# A minibinder against D,D-heptose 1,7-bisphosphate phosphatase

Target, a bacterial D,D-heptose 1,7-bisphosphate phosphatase: MNKSFFSRLRVILLDRDGVINQEPGPILNPDQFAMIPRSAEAVARINKKGWKCFVITNQAAIARGDLTKEVFEQITKKMHLELQMVGAHIDGQYFCPHHPDWKNGRRQTNSLPCLCRKPGTGMLEKASSDHGFVPQEAVFIGDTTTDFLAAADWGTSSIGVLTGNGGQDDKTSVFPNYWSDDLWSAVDFLLKNSD

Starting binder, 92 residues: MGKTLFKVSFEDEDGNSYSLEVLKYKRKDGEDGYSLFISKRNNDEKEEVPEQHTIPIELSEEEAEEMVEIVKEIAEKVESLGYKVLKIEDSN

Computed backbone of the complex, before any changes:
């Protein structure tokens, strides 16, 4: 990442699972949602810098029928409470409830891809359109190769974290522009290089 | 983790859902905090990209008591205006 990138940076795009919260398995209820240490503090530092912060998350458990939209809202509420405990906030959340093999708890085949599921770029495009930023003003922080491919295809830089999948999901061959141990370290790196 | 003092959730004609929730939570220092959560989720059956936005507003204890009464009045108005009320939670 070069001097031009750091001078233009004003938007942080986050995967949720494996970046903000731990992902030992699927997150299907609020009791399974646990913050990765210092994730809330990392978001607070983003907020204090004046950067916008958006969550960009695939939630295929909804398509599989393992997670309702109401319970997803309860998990989201818990995330906001954990952030508020340290004075942090997220500026918006974009989510994909779809899966090519599932709809309404039933398997399907030969479905057309939705417009939002990563490694597709639809959620990134929507956040950009809604909030008036371009890919060169943002960075995507993710734990999966699908995150890195979505970022690359949309034209934004990416940081891989070693939490969650740690880039070992094996779904694509795309690497991030930079590696960090966790969200806190990624944000620390960005802040130290953006002054 | 938080305790709902009062919440209304409702849906508009287009299937977008909204909620207003006054809640009590523990701050990291162990003191009580109070918040109003204002949320909107768009109708993912109609929207190509689903989204949910929540705006947390920190309240004092006195402000939270007043906000509970205000949100109760909004809940009554929402129903009278023809929105589909999905849920009401009242801790009392």
């Amino acid at each position: 990442m070069n001097k031009s990138f750091f001078s233009r940076l004003r938007v942080i795009l986050l995967d949720r699972d494996g970046v903000i919260n731990q992902e030992p398995g699927p997150i299907l209820n609020p009791d399974q949602f646990a913050m990765i240490p210092r994730s809330a503090e990392a978001v607070a530092r983003i907020n204090k810098k004046g950067w916008k912060c958006f969550v960009i998350t695939n939630q295929a458990a909804i398509a599989r029928g393992d997670l309702t939209k109401e319970v997803f809202e309860q998990i989201t509420k818990k995330m906001h409470l954990e952030l508020q405990m340290v004075g942090a906030h997220i500026d918006g959340q974009y989510f994909c409830p779809h899966h090519p093999d599932w709809k309404n708890g039933r398997r399907q085949t030969n479905s057309l891809p939705c417009l939002c599921r990563k490694p597709g770029t639809g959620m990134l495009e929507k956040a950009s359109s809604d909030h008036g930023f371009v890919p060169q003003e943002a960075v995507f922080i993710g734990d999966t190769t699908t995150d890195f491919l979505a970022a690359a295809d949309w034209g934004t830089s990416s940081i891989g974290v070693l939490t969650g999948n740690g880039g070992q999901d094996d779904k694509t061959s795309v690497f991030p522009n930079y590696w960090s141990d966790d969200l806190w370290s990624a944000v620390d790196f960005l802040l130290k290089n953006s002054d | 983790m938080g305790k709902t003092l009062f919440k209304v959730s409702f849906e508009d004609e287009d299937g977008n859902s909204y909620s207003l929730e006054v809640l009590k939570y523990k701050r990291k220092d162990g003191e009580d905090g109070y918040s109003l959560f204002i949320s909107k989720r768009n109708n993912d059956e109609k929207e190509e990209v689903p989204e949910q936005h929540t705006i947390p507003i920190e309240l004092s204890e006195e402000e939270a008591e007043e906000m509970v009464e205000i949100v109760k009045e909004i809940a009554e108005k929402v129903e009278s205006l023809g929105y589909k009320v999905l849920k009401i939670e009242d801790s009392n």

The site comprises a target helix bearing K69, E73, K77, H80, L81 and Q84, the adjacent strand from G92 to F95, and a patch around C116 and K126. The binder lays its β-sheet across the helix, while its fourth strand and the preceding loop form backbone hydrogen bonds with the target strand.

All structures and outcomes here are computed predictions, and none is a laboratory measurement. Each variant adds one substitution to the best design so far and is compared with it.

## The sheet over the target helix

Introducing E21M into the binder greatly decreases its predicted affinity. E21, on the binder's second strand, lies against target K77 and forms a salt bridge with it. With methionine there, the binder cannot be placed reliably on the target. Methionine offers length without charge, which suggests that the charge pairing is what matters.

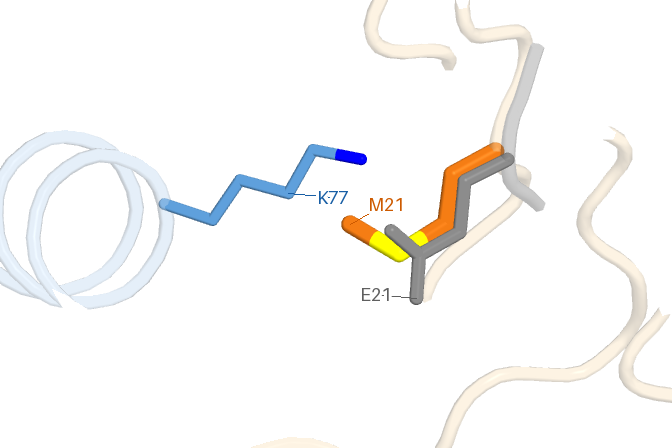
E21M beside target K77, with the old side chain in gray, the new one in orange and the target's residues in blue. These views use one predicted model apiece and draw its polar contacts as dashes; only those that persist from model to model count as bonds in the text.

In the Y25P variant, predicted recognition of the target is poorer. Binder Y25, farther along the same strand, covers target L81 and Q84, whereas proline reaches only L81. Salt bridges to target E41 and K126 also disappear. Proline lacks both the broad ring and a backbone NH, so it may distort the strand as well as cover less of the helix.

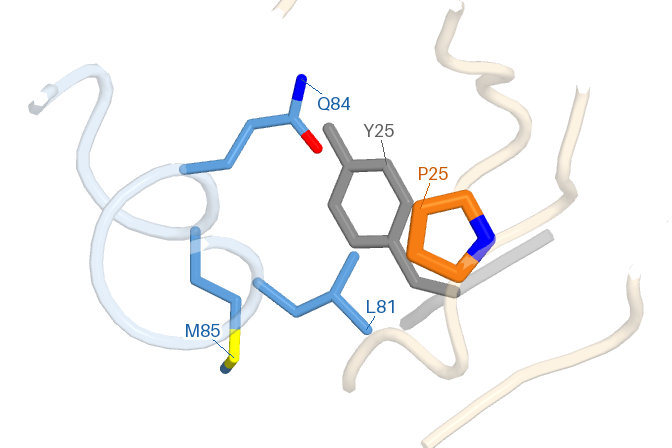
Y25P with target L81, Q84 and M85.

## Around target Y94 and F95

Relative to the best design so far, still the starting one, E51V is predicted to favor complex formation. On the binder's fourth strand, E51 rests on target Y94 and pairs with target K126, but also sits near the negative charge of target D130. Valine gives up the salt bridge and fits against Y94 and K126. Relief of the repulsion, along with valine's preference for strands, probably outweighs that loss. E51V is carried forward.

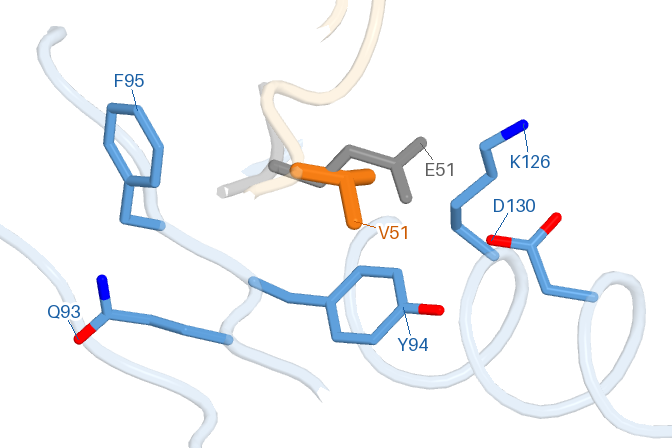
E51V among target Y94, K126 and D130.

If V49L is made, binding is expected to be severely compromised. Binder V49, in the loop before the fourth strand, nestles against target C116, M123 and K126. Leucine keeps these neighbors and adds target G122, so the contacts do not explain the drop. The longer side chain may be hard to accommodate without straining the loop.

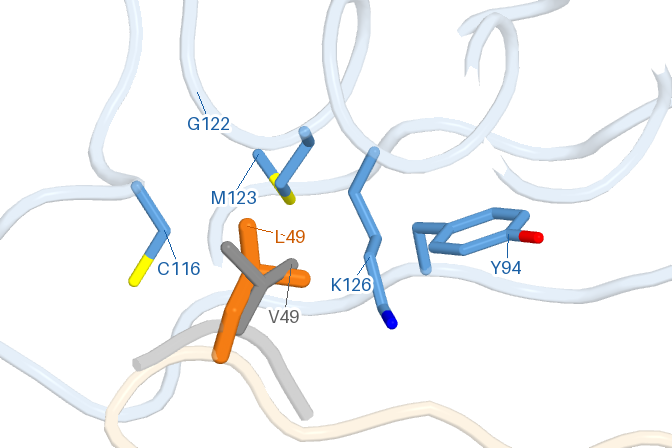
V49L against target C116, G122, M123 and K126.

Engineered into the best design so far, P50S roughly preserves predicted binding. Binder P50 touches target F95 and P97, and its backbone hydrogen-bonds to that of F95. Serine lets go of P97 but retains both interactions with F95, so the proline ring appears dispensable. With no clear gain, the design keeps proline.

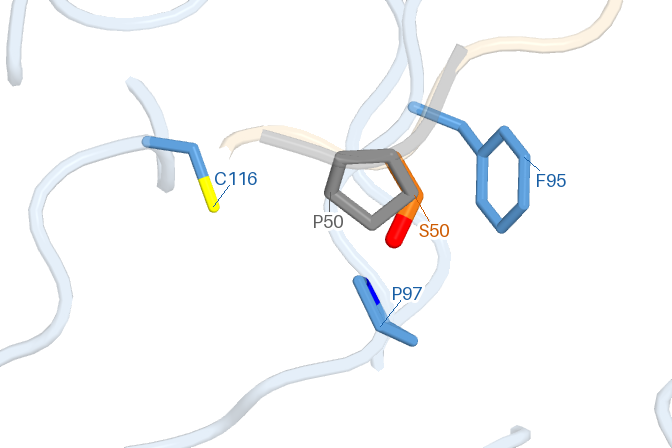
P50S next to target F95 and P97.

## Along the helix and its flanks

E58A yields an essentially equivalent binder in the prediction and is not adopted. E58, on the binder's fourth strand, hydrogen-bonds to target Q84, which alanine only grazes. That bond seems to contribute little, perhaps because water serves either partner about as well.

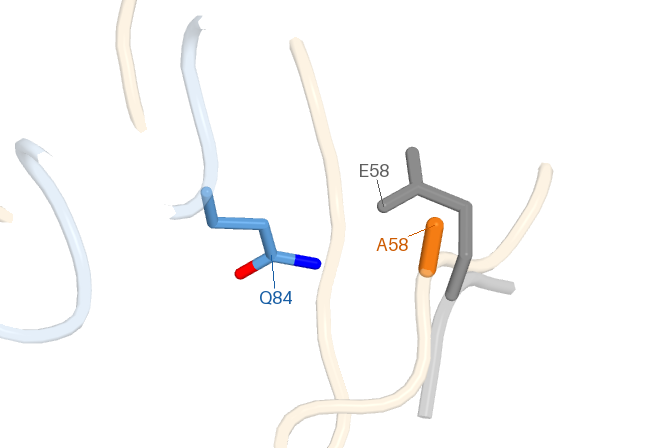
E58A near target Q84.

Introducing T4I decreases the binder's computed affinity. T4, on its first strand, hydrogen-bonds to target K77. Isoleucine is also β-branched but has no hydroxyl, and it hardly meets the lysine. New hydrogen bonds from binder H53 to target Y94 and H131 do not compensate. As with E21M, the likely lesson is that K77 needs polar partners.

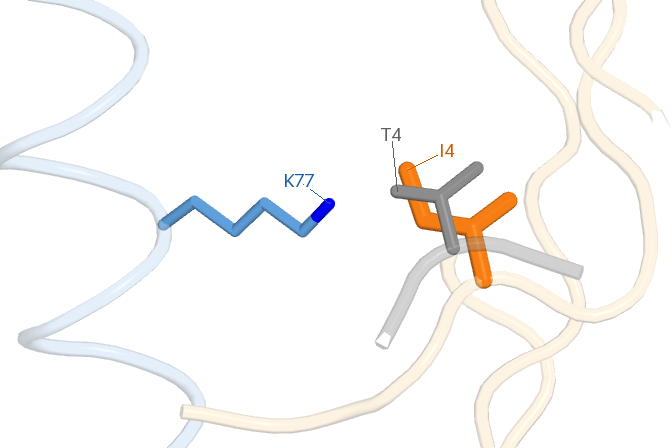
T4I beside target K77.

In the D44I variant, modelled recognition of the target is better. Binder D44, in a loop, forms a salt bridge with target K69. Isoleucine instead leans on both K69 and target F95. Covering the aromatic ring and the lysine's hydrocarbon stem is plausibly worth more than the ion pair. D44I joins E51V in the design.

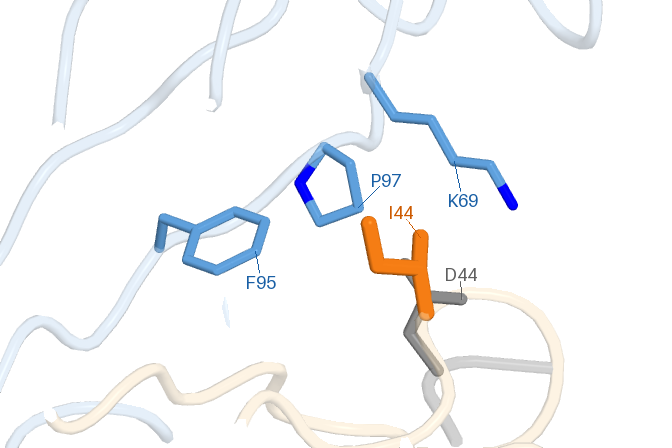
D44I with target K69, F95 and P97.

Relative to the best design so far, T54Q is predicted to strongly disfavor complex formation. T54, on the binder's fourth strand, sits against target H80. Glutamine maintains that contact and adds a hydrogen bond to the histidine, but the bond between binder T4 and target K77 is lost. The longer residue may shift the sheet on the helix, although the contacts alone hardly account for so large an effect.

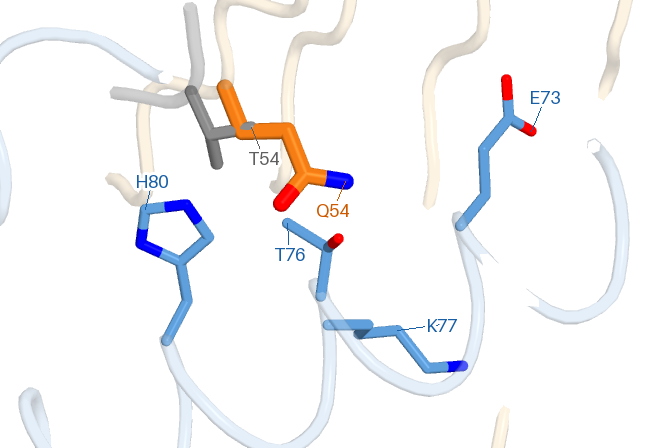
T54Q facing target T76, K77 and H80.

If K28V is made, predicted binding strength is about the same. Binder K28, in a loop, forms a salt bridge with target E41. The variant, however, is modelled in a different pose, where valine meets target I159, Y178, S180 and F189 and pairs with the backbone of W179. The tie therefore says little about the salt bridge at the original site, and lysine stays.

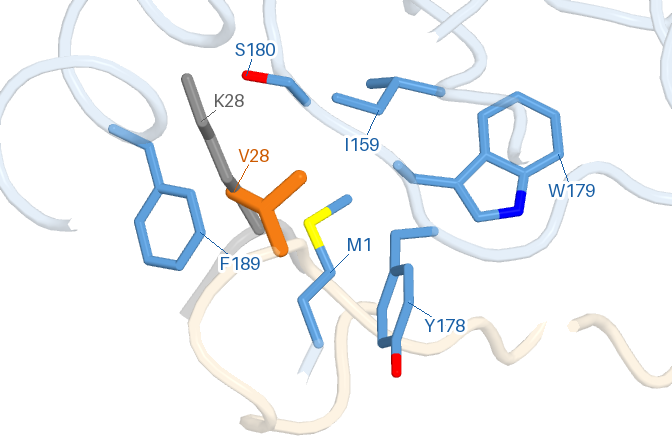
K28V with the old binder laid onto the new pose, near target I159, Y178, W179, S180 and F189.

## Between the target strand and helix

Engineered into the best design so far, P50R sharply loosens predicted binding. Like proline, arginine contacts target F95 and P97 and keeps the backbone bond to F95, but binder I44 loses its hold on that residue. Since serine is tolerated here, arginine's bulk or charge is a likelier cause than the absence of the proline ring.

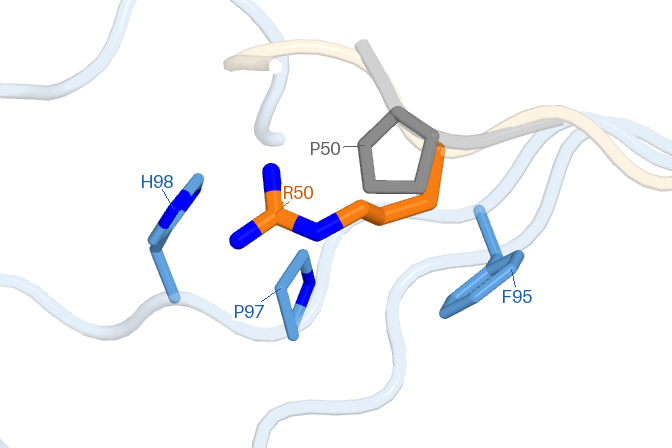
P50R alongside target F95, P97 and H98.

Q52M gives a binder predicted to be on a par with the best design so far. Binder Q52, on the fourth strand, pairs through its backbone with target Q93. Methionine retains this bond and adds contact with target E73 and T76. The extra contact brings no evident benefit, and glutamine remains.

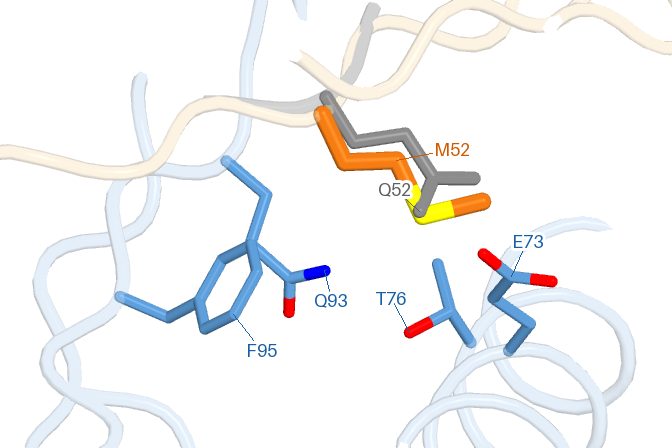
Q52M among target E73, T76, Q93 and F95.

Introducing R41M increases the binder's predicted affinity. R41, on its third strand, forms a salt bridge with target E73 and touches target F95. Methionine trades the charge pairing for a broader fit among target K69, F72, E73 and F95, and binder S17 gains a hydrogen bond to E73, though binder I44 no longer reaches K69. The aromatic rings and neighboring side-chain stems apparently suit a flexible, nonpolar residue. R41M is kept with E51V+D44I.

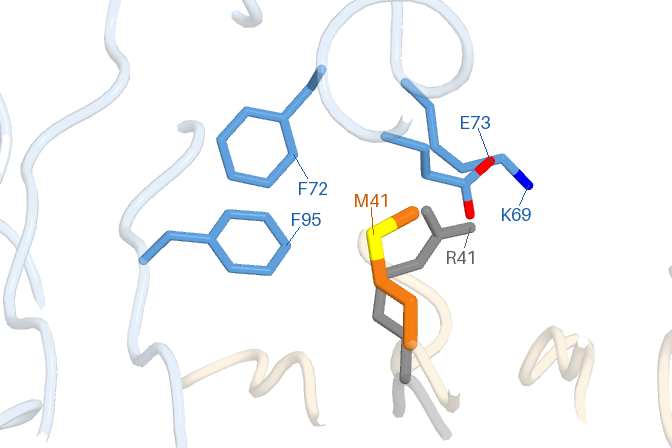
R41M among target K69, F72, E73 and F95.

In the Q52V variant, computed recognition of the target is intact but no better, so the substitution is set aside. In the current design, binder Q52 lies against target T76 and F95, and its side chain hydrogen-bonds to target H80 and Q93. Valine loses those bonds while keeping the packing and the backbone pairing with Q93. Together with Q52M, this suggests that the backbone matters more here than the side chain.

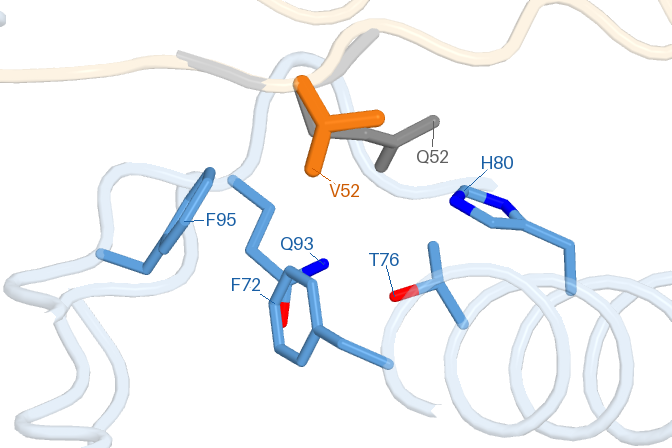
Q52V with target T76, H80, Q93 and F95.

## The helix face at Q84 and K77

Relative to the best design so far, S35V is predicted to favor complex formation. Binder S35, on the third strand, starts out hydrogen-bonded to target Q84 but by now scarcely reaches it. Valine settles against Q84, while binder F37 gives up its own contact there. Better filling of the space and a stronger preference for strands may both contribute. S35V is carried forward.

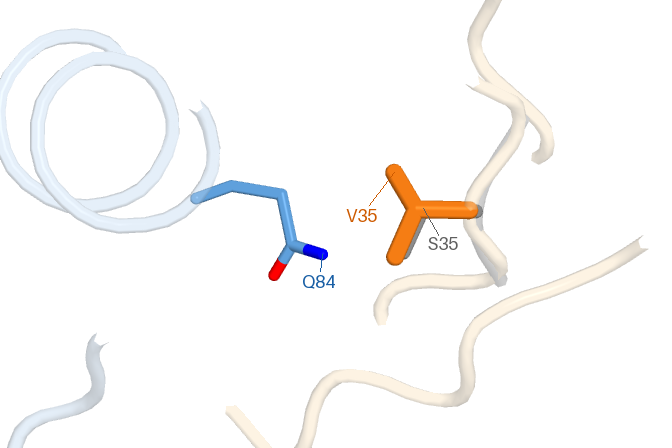
S35V beside target Q84.

If E21R is made, binding is expected to be badly compromised. The substitution replaces the binder's salt-bridge partner for target K77 with another positive charge, and no dependable arrangement of the complex emerges. Repulsion may play a part, but neutral methionine also fares very poorly, so loss of the carboxylate is the simplest shared explanation.

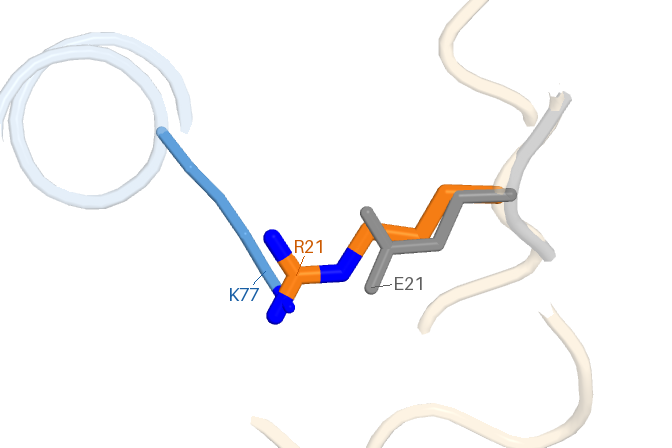
E21R near target K77, with the variant laid onto the earlier design's pose.

## The whole interface

The best design overall is S35V+R41M+D44I+E51V. It is predicted to bind far better than the starting design, and its interface is modelled with confidence.

Its sequence: MGKTLFKVSFEDEDGNSYSLEVLKYKRKDGEDGYVLFISKMNNIEKEEVPVQHTIPIELSEEEAEEMVEIVKEIAEKVESLGYKVLKIEDSN

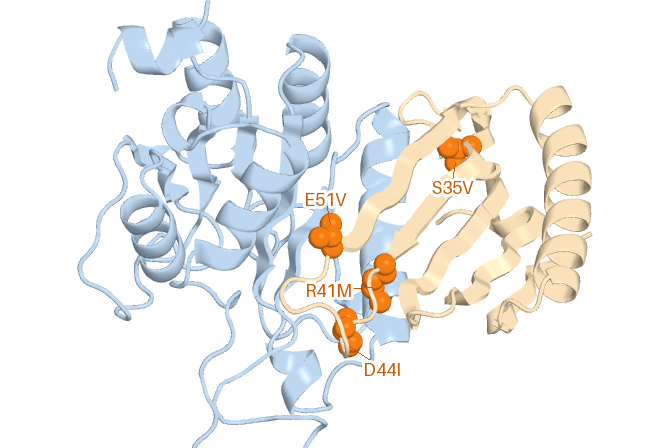
The whole complex, with the target in pale blue, the binder in pale orange and the side chains of S35V+R41M+D44I+E51V as orange spheres.

The predictions favor a binder that combines a polar anchor with well-fitted nonpolar surfaces. The anchor is target K77, served by a carboxylate at binder position 21 and a hydroxyl at position 4. Nonpolar side chains are preferred at binder positions 41 and 44, with methionine and isoleucine around target F95, and at 51 and 35, with valines against target Y94 and Q84 respectively. Binder positions 50 and 52 supply backbone bonds to the target strand and allow some side-chain variation, while position 58 can do without its hydrogen bond.

The predictions disfavor stripping target K77 of either partner, replacing binder Y25 with proline and, probably, placing an acid close to target D130. They also favor keeping binder positions 49, 50 and 54 compact, since the larger residue tried at each fares far worse even while it keeps or adds contacts.